Mutations in an antibody Fv directed at phosphorylated adapter RNA export protein

Target, phosphorylated adapter RNA export protein from Oscillochloridaceae, possibly a single domain: MRGSRQRDRRDREEQQRQAEIAQRQAVRKVRQTIEHIATTLGETEERQFAQITRVVEVCGVDESMSLLEETLQIEANGGMMTADGERRRSPGGAYMTLLKKRLKESGRKDDLKRII

Starting Fv, with heavy chain (HC) and light chain (LC) each numbered sequentially: VH: EVQLLESGGGLVQPGGSLRLSCAASGFTFSKDAMSWVRQAPGKGLEWVSAINGNGGNTYYADSVKGRFTISRDNSKNTLYLQMNSLRAEDTAVYYCAKQSSLDSKFSFWGQGTLVTVSS VL: DIVMTQSPDSLAVSLGERATINCKSSQSVYNEKYKTISLAWYQQKPGQPPKLLIYWTWYQQSGVPDRFSGSGSGTDFTLTISSLQAEDVAVYYCQQYNNYPYTFGQGTKVEIK

Computed backbone of the complex, before any changes:
């Protein structure tokens, strides 16, 4: 009985330790994601970086990186034109255009407001 | 789910020929670049050849250039490797690997097919 | 050709302990067009094809456990397994995908101590 309670306490303490490690890893992954997207898109000014931060925080790592991969595929295939066809969007402009499209099509207006 | 299945391997004498096939499913085959990667028994990985989604661009490792020809039939979702003038050092398991139109990281691999070149 | 050199060639680690694999490229694997580091890691278990673990130096492929992480810059890269599990016994390969020919490191065999 006494040894069983000590074993149970040690199991809970190990579970807590593993949860703390996982939380620190998740925070680092979010930071890495923000930095990677900003660097890759050439979005280095403070306002641009803040917007990418909101994208990652609202949409999460996986969706924000999926958008980046789609953007890079578009850039490799000639880029994205503005609606009037007059110019090629920047990589950051293409990224935000794809984001707006996804959020509108999935009915996530509140998420879009948090980013824009 | 992405599936890649290689076939056409076997035993062949030096100077001989084989044609490998890779049947693809679970993705839009024509959108993605494909590669062949080989592994000699007990050895590491060696990239062999790549082809882009529409088949217009092909690339080869120097060790196989002029002897191997990569091709694809997008109507059959099939990748090919024609191997001519085979040598003992071509003995390996040959893997079919899926890329994207962007880059050559190999996101999915087949199970491989063994080619043995021996007298 | 970009030569990829791994160290160590083999590594024995106790269950639950950290495993660290190093990879060095003979020149930059940074892609100027996409502003990304074209460096990937693969796991190959005995009798199986390789499996993509990490690309862009640090980003985990979908379905890869969080205990696998990648880092590095310039020409020096690291794969870390934070708490080795029995199913992690495999050979690990780094790969550059920046320039043809695409090249792999020679592999690092990871075993349970």
């Amino acid at each position: 009985m006494r040894g069983s309670r000590q074993r149970d306490r040690r199991d809970r303490e190990e579970q807590q330790r593993q949860a703390e490690i996982a939380q620190r890893q998740a925070v680092r992954k979010v930071r890495q994601t923000i930095e990677h997207i900003a660097t890759t898109l050439g979005e280095t000014e403070e306002r641009q970086f803040a917007q990418i931060t909101r994208v990652v925080e609202v949409c999460g790592v996986d969706e924000s990186m999926s958008l980046l991969e789609e953007t890079l595929q578009i850039e490799a295939n000639g880029g994205m034109m503005t609606a009037d066809g007059e110019r090629r969007r920047s990589p950051g402009g293409a990224y935000m255009t794809l984001l707006k499209k996804r959020l509108k099509e999935s009915g996530r207006k509140d998420d879009l407001k948090r980013i824009i | 789910e992405v599936q890649l299945l290689e076939s056409g391997g076997g035993l062949v004498q030096p100077g001989g020929s084989l044609r490998l096939s890779c049947a693809a499913s679970g993705f839009t085959f024509s959108k993605d670049a494909m590669s062949w990667v080989r592994q000699a028994p007990g050895k590491g990985l060696e990239w062999v050849s790549a082809i882009n989604g529409n088949g217009g661009n092909t690339y080869y490792a120097d060790s196989v250039k002029g002897r191997f020809t990569i091709s694809r039939d997008n109507s059959k979702n099939t990748l090919y490797l024609q191997m001519n003038s085979l040598r003992a050092e071509d003995t390996a398991v040959y893997y079919c690997a899926k890329q994207s139109s962007l880059d050559s990281k190999f996101s999915f691999w087949g199970q491989g097919t063994l080619v043995t070149v021996s007298s | 050709d970009i030569v990829m050199t791994q160290s160590p060639d083999s590594l024995a680690v106790s269950l639950g302990e950290r495993a660290t694999i190093n990879c060095k490229s003979s020149q930059s694997v940074y892609n100027e067009k996409y502003k990304t580091i074209s460096l990937a890691w693969y796991q190959q278990k005995p009798g199986q094809p390789p499996k993509l673990l990490i690309y862009w130096t640090w980003y985990q492929q979908s379905g890869v456990p969080d205990r696998f992480s990648g880092s590095g810059s310039g020409t020096d890269f690291t794969l870390t397994i934070s708490s080795l599990q029995a199913e992690d016994v495999a050979v690990y390969y780094c790969q550059q995908y920046n320039n043809y020919p695409y090249t792999f490191g020679q592999g690092t065999k990871v075993e349970i101590k």

All structures and all changes in binding described here are computed, not measured.

Variant 1. The model suggests that LC Y34G/W58D/Y59F leaves affinity far lower than that of the starting design, which remains the incumbent. In that design, Y34 in CDR-L1 rests against target L72 and A76. In CDR-L2, W58 lies across target Q32, T33, H36 and M65 and hydrogen-bonds to H36, while Y59 touches M65. The variant has no reliable pose. Removing two large rings plausibly costs much of the contact surface, though the mutations cannot be judged separately.

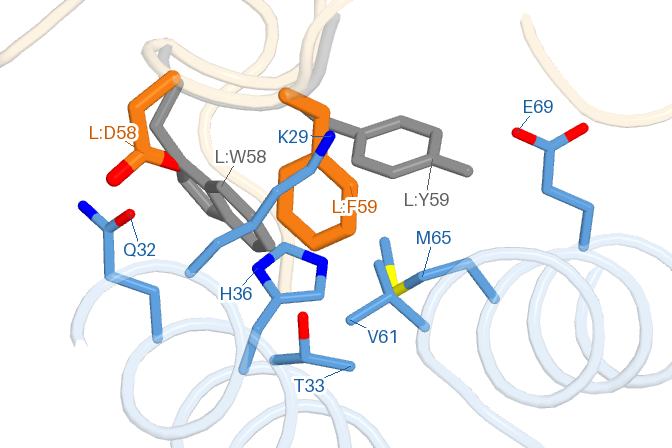
LC W58D and Y59F, overlaid on the earlier pose near target Q32, T33, H36 and M65, with old side chains gray, new ones orange and target residues blue. Throughout, dashed lines are the polar contacts of just the one model drawn; the text follows the consensus of the predictions, so the two can differ.

Variant 2. In simulations, HC L102N with LC Y34R/Y55A is predicted to bind much less favorably than the incumbent. HC L102, in CDR-H3, shares target L72 with LC Y34, and the framework residue LC Y55 both contacts and hydrogen-bonds to target E69. No dependable pose emerges. Asparagine and arginine are likely poorer partners for a leucine, and alanine cannot supply the hydroxyl that E69 engages.

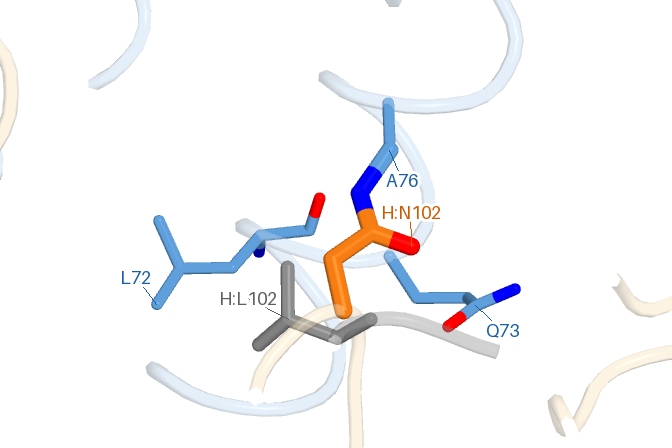
HC L102N beside target L72, Q73 and A76.

Variant 3. HC S101W with LC Y34L/K35H probably binds the target far worse. HC S101 only grazes target Q73 and N77, as LC K35 does target T39 and T40. The model cannot place the variant with confidence. Tryptophan may be too bulky at HC 101, or leucine may fit target L72 less well than the flat ring of LC Y34.

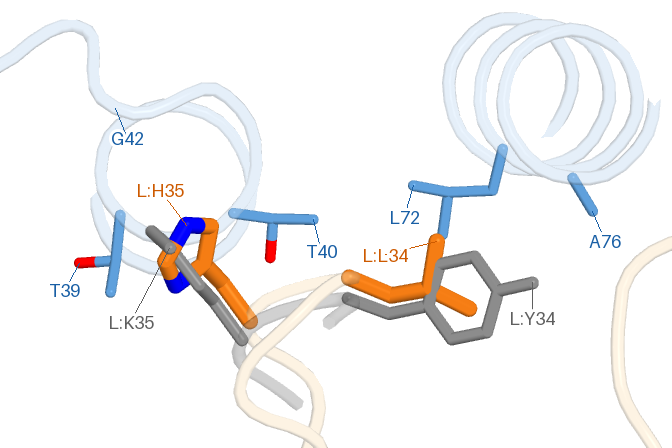
LC Y34L and K35H, overlaid on the earlier pose near target T39, T40, L72 and A76.

Variant 4. The LC Y55F/W58R/Y59D form is predicted to grip the target much less tightly. Phenylalanine lacks the hydroxyl that bonds to target E69, and the other two mutations replace the rings around target M65 with charges. The pose is uncertain, but a methionine should prefer aromatic neighbors, and the aspartate may also be repelled by nearby target D62.

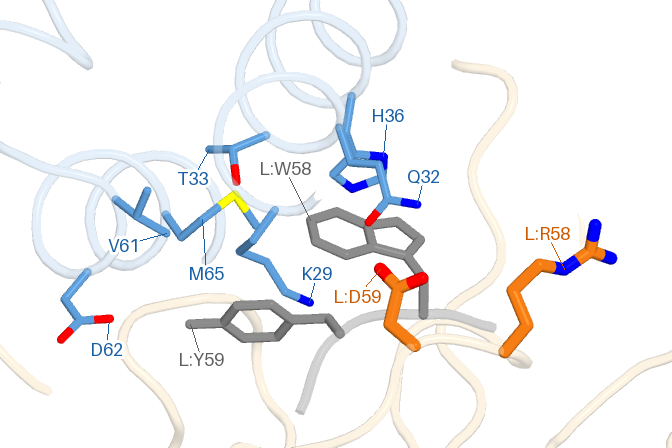
LC W58R and Y59D near target Q32, T33, H36, D62 and M65.

Variant 5. The model puts the affinity of HC S101R with LC W56K/Y59F far below the incumbent's. LC W56 sits in the middle of the site, against target H36, M65, L68, E69 and L72. Lysine might pair with E69, but it is a thin, charged substitute for an indole on this largely nonpolar patch. W56K is the leading suspect, although it is not isolated and no trustworthy pose is available.

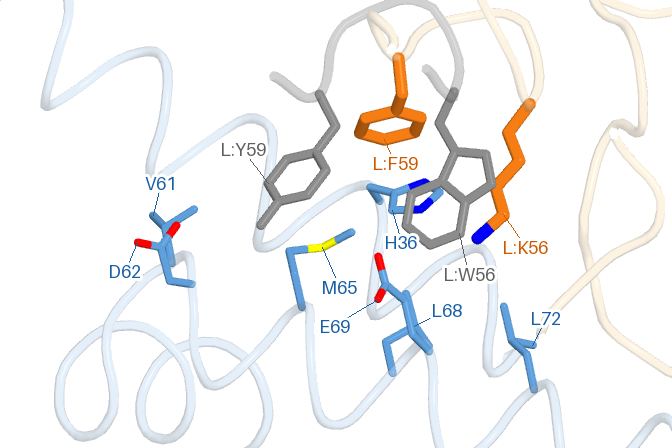
LC W56K and Y59F near target H36, M65, L68, E69 and L72.

Variant 6. LC W58D alone is computed to bind much less favorably than the incumbent. The complex no longer settles into a clear pose. A short carboxylate presumably cannot cover the surface from target Q32 to M65 as tryptophan does, and it is costly to bury. This mutation would be enough to account for variant 1.

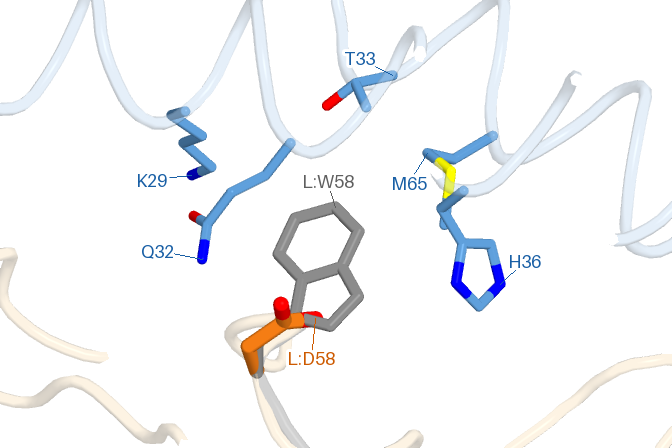
LC W58D, overlaid on the earlier pose near target Q32, T33, H36 and M65.

Variant 7. LC K33S/Y34F/Y59F probably binds far worse. K33 only brushes target A76, and both phenylalanines keep the rings that meet target L72, A76 and M65. Even so, the model finds no convincing pose. The contacts do not explain so large a loss from such mild mutations.

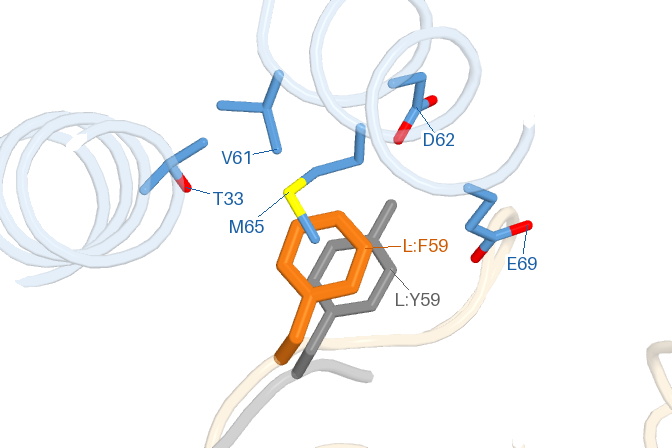
LC Y59F near target V61, D62 and M65.

Variant 8. HC D103N with LC Q60E/N99S is expected to hold the target much less tightly. HC D103 and LC N99, in the two CDR3 loops, make no lasting target contact, while LC Q60 hydrogen-bonds to target K29. Glutamate could in principle form a salt bridge there, but no reliable pose supports that. The cause is unclear and may lie in loop shape.

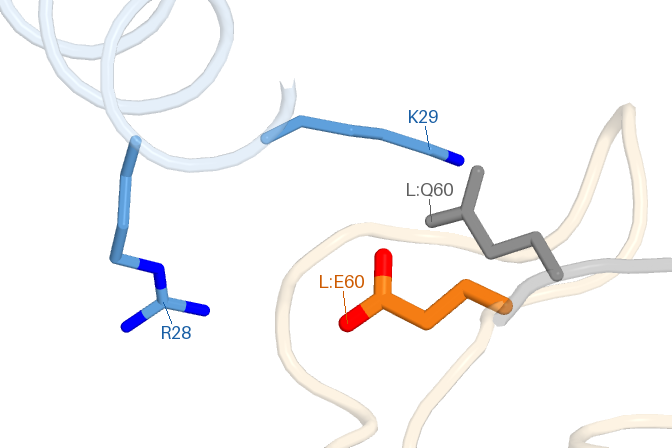
LC Q60E beside target R28 and K29.

Variant 9. The model suggests that HC K105P with LC S38Y/Y59F leaves affinity far higher than before, and this becomes the incumbent. LC F59 meets target M65 as the tyrosine did, and neither HC 105 nor LC 38 has steady contact before or after. The new contacts appear elsewhere. Target Q73 gains hydrogen bonds from HC D32 and the backbones of HC K31 and S100, while HC L102 leaves target L72. Proline may restrain CDR-H3, and the added tyrosine may brace neighboring loops, but no single mutation can be credited.

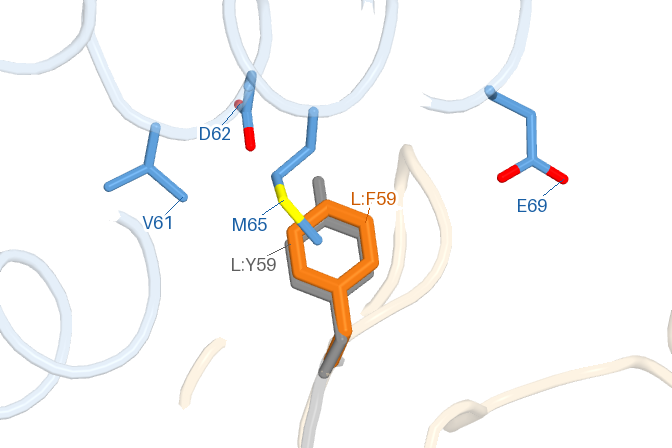
LC Y59F with target V61, D62, M65 and E69.

Variant 10. In simulations, LC W56N is predicted to bind much less favorably than the new incumbent. The variant has no well-defined pose. A small polar amide likely leaves target M65, L68 and L72 poorly covered. As a single mutation, it shows directly that the prediction depends on this tryptophan, and it supports the reading of variant 5.

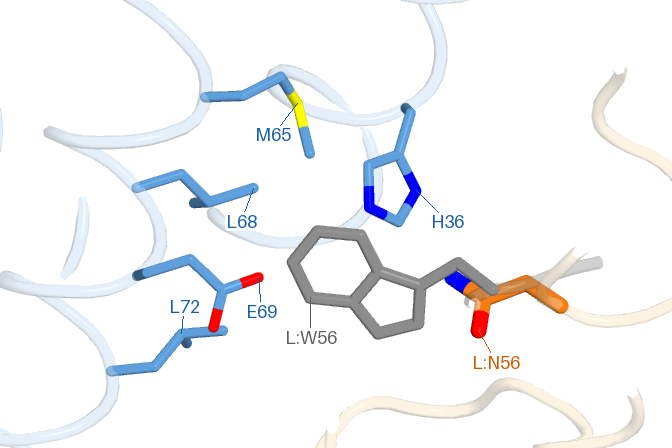
LC W56N among target H36, M65, L68, E69 and L72.

Variant 11. LC T36S probably binds the target better, and it is carried forward. Threonine at this CDR-L1 position leans on target H36, whereas serine hydrogen-bonds to target T40. Dropping the methyl group may free the hydroxyl to reach a polar partner at the edge of the nonpolar patch.

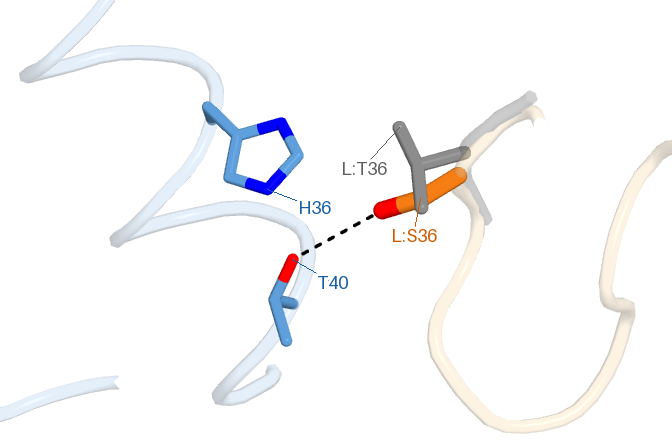
LC T36S with target H36 and T40.

Variant 12. The LC F59Y form is predicted to grip the target about as tightly, so the incumbent keeps F59. Either ring sits against target M65, and the hydroxyl appears to add little. This suggests that Y59F was not what drove the gain in variant 9 or the losses in variants 1, 5 and 7.

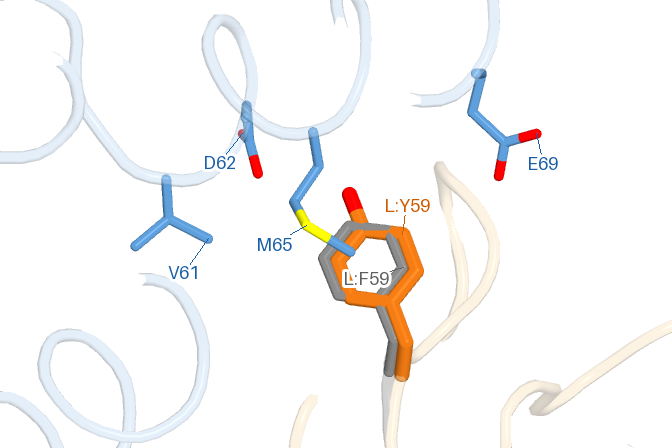
LC F59Y near target V61, D62 and M65.

Variant 13. The model gives HC S100T with LC W56T/W58Y far lower affinity than the incumbent. HC S100 bonds to target Q73 through its backbone, which threonine could preserve. Both LC tryptophans that flank target H36 and M65 are replaced, however, and the pose becomes uncertain. Given variant 10, W56T is the likeliest cause, so whether tyrosine could serve at LC 58 stays open.

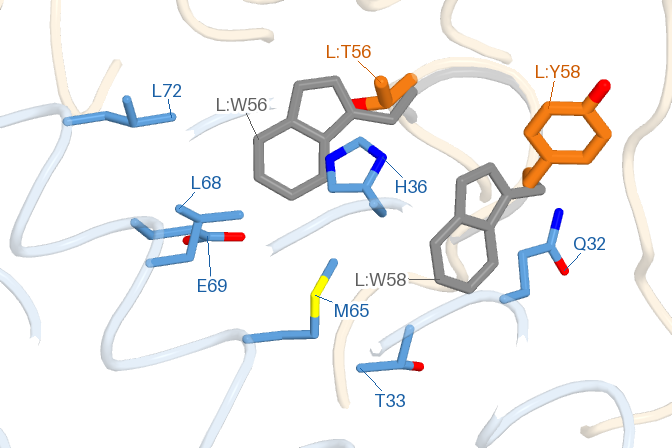
LC W56T and W58Y, overlaid on the earlier pose near target Q32, H36, M65, L68 and L72.

Variant 14. LC I37N/F59Y/Y100L is predicted to bind more favorably than the incumbent, and it takes that design's place. Y59 keeps the contact with target M65. Position 37 in CDR-L1 and position 100 in CDR-L3 have no steady target contact with either side chain, and the bond from LC S36 to target T40 disappears. These contacts do not explain the gain. Since F59Y alone is neutral, I37N, Y100L or both may act through loop conformation.

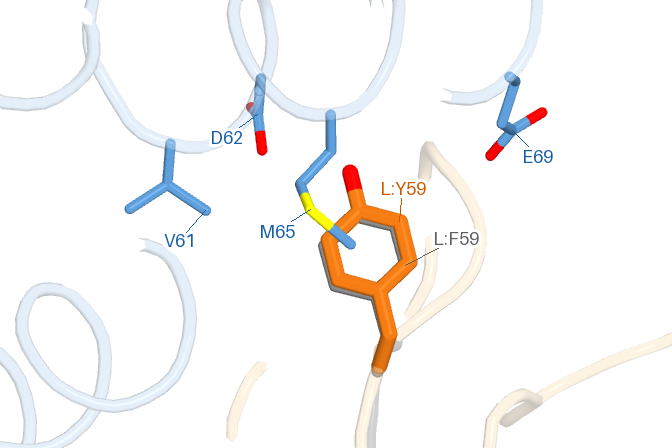
LC F59Y beside target D62, M65 and E69.

Variant 15. HC N52S with LC Y59M/Q60E probably binds far worse. HC N52, in CDR-H2, has no persistent target contact. The LC mutations swap the ring on target M65 for a flexible chain and alter the partner of target K29, and no credible pose results. Q60E also appears in variant 8, which casts suspicion on it, but it is never tested alone.

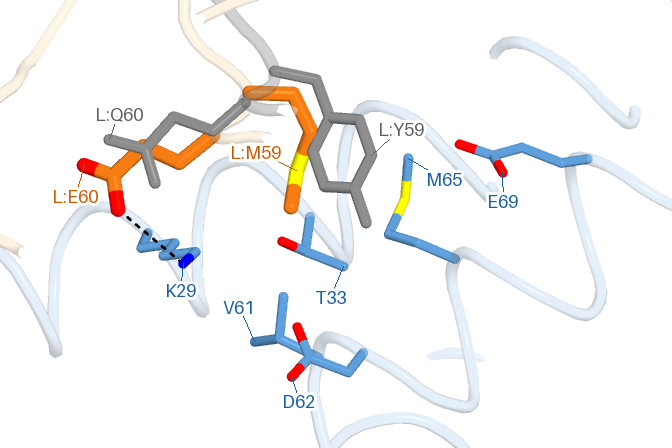
LC Y59M and Q60E near target K29, D62 and M65.

The best design is variant 14, which has a confidently modelled interface and is predicted to bind far better than the start. It carries HC K105P and LC T36S/I37N/S38Y/Y100L, with LC 59 back at tyrosine.

Final sequence: VH: EVQLLESGGGLVQPGGSLRLSCAASGFTFSKDAMSWVRQAPGKGLEWVSAINGNGGNTYYADSVKGRFTISRDNSKNTLYLQMNSLRAEDTAVYYCAKQSSLDSPFSFWGQGTLVTVSS VL: DIVMTQSPDSLAVSLGERATINCKSSQSVYNEKYKSNYLAWYQQKPGQPPKLLIYWTWYQQSGVPDRFSGSGSGTDFTLTISSLQAEDVAVYYCQQYNNLPYTFGQGTKVEIK

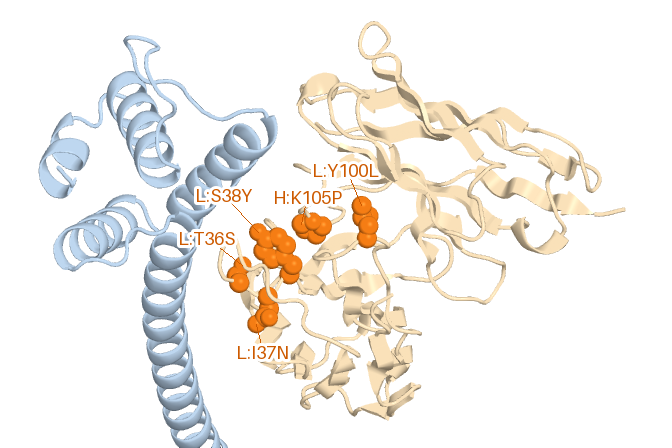
The whole final complex, with the target pale blue, the binder pale orange and side chains that differ from the start as orange spheres.

The predictions favor broad aromatic cover of the helical face around target H36, M65, L68 and L72. LC W56 and W58 provide most of it and have the firmest support, since a small polar or charged replacement at either is enough for a large predicted loss. LC 59 accepts tyrosine or phenylalanine against target M65. LC Y34 covers target T40 and L72 and bonds to T40 through its backbone, with LC K35 resting on target T39.

Around this core, the model favors hydrogen-bonding partners: LC Y55 for target E69, LC Q60 for target K29, HC D32 and the HC K31 and S100 backbones for target Q73, and the HC K31 backbone for target N77. Serine is preferred to threonine at LC 36, although its bond to target T40 does not persist.

The results argue against shrinking or charging the two tryptophans. Replacing LC Y34, Y55 or Q60 also looks risky, though that evidence comes only from combined mutations. Two of the three predicted gains involve loop positions with no steady target contact, so those are worth exploring while the aromatic core is held fixed.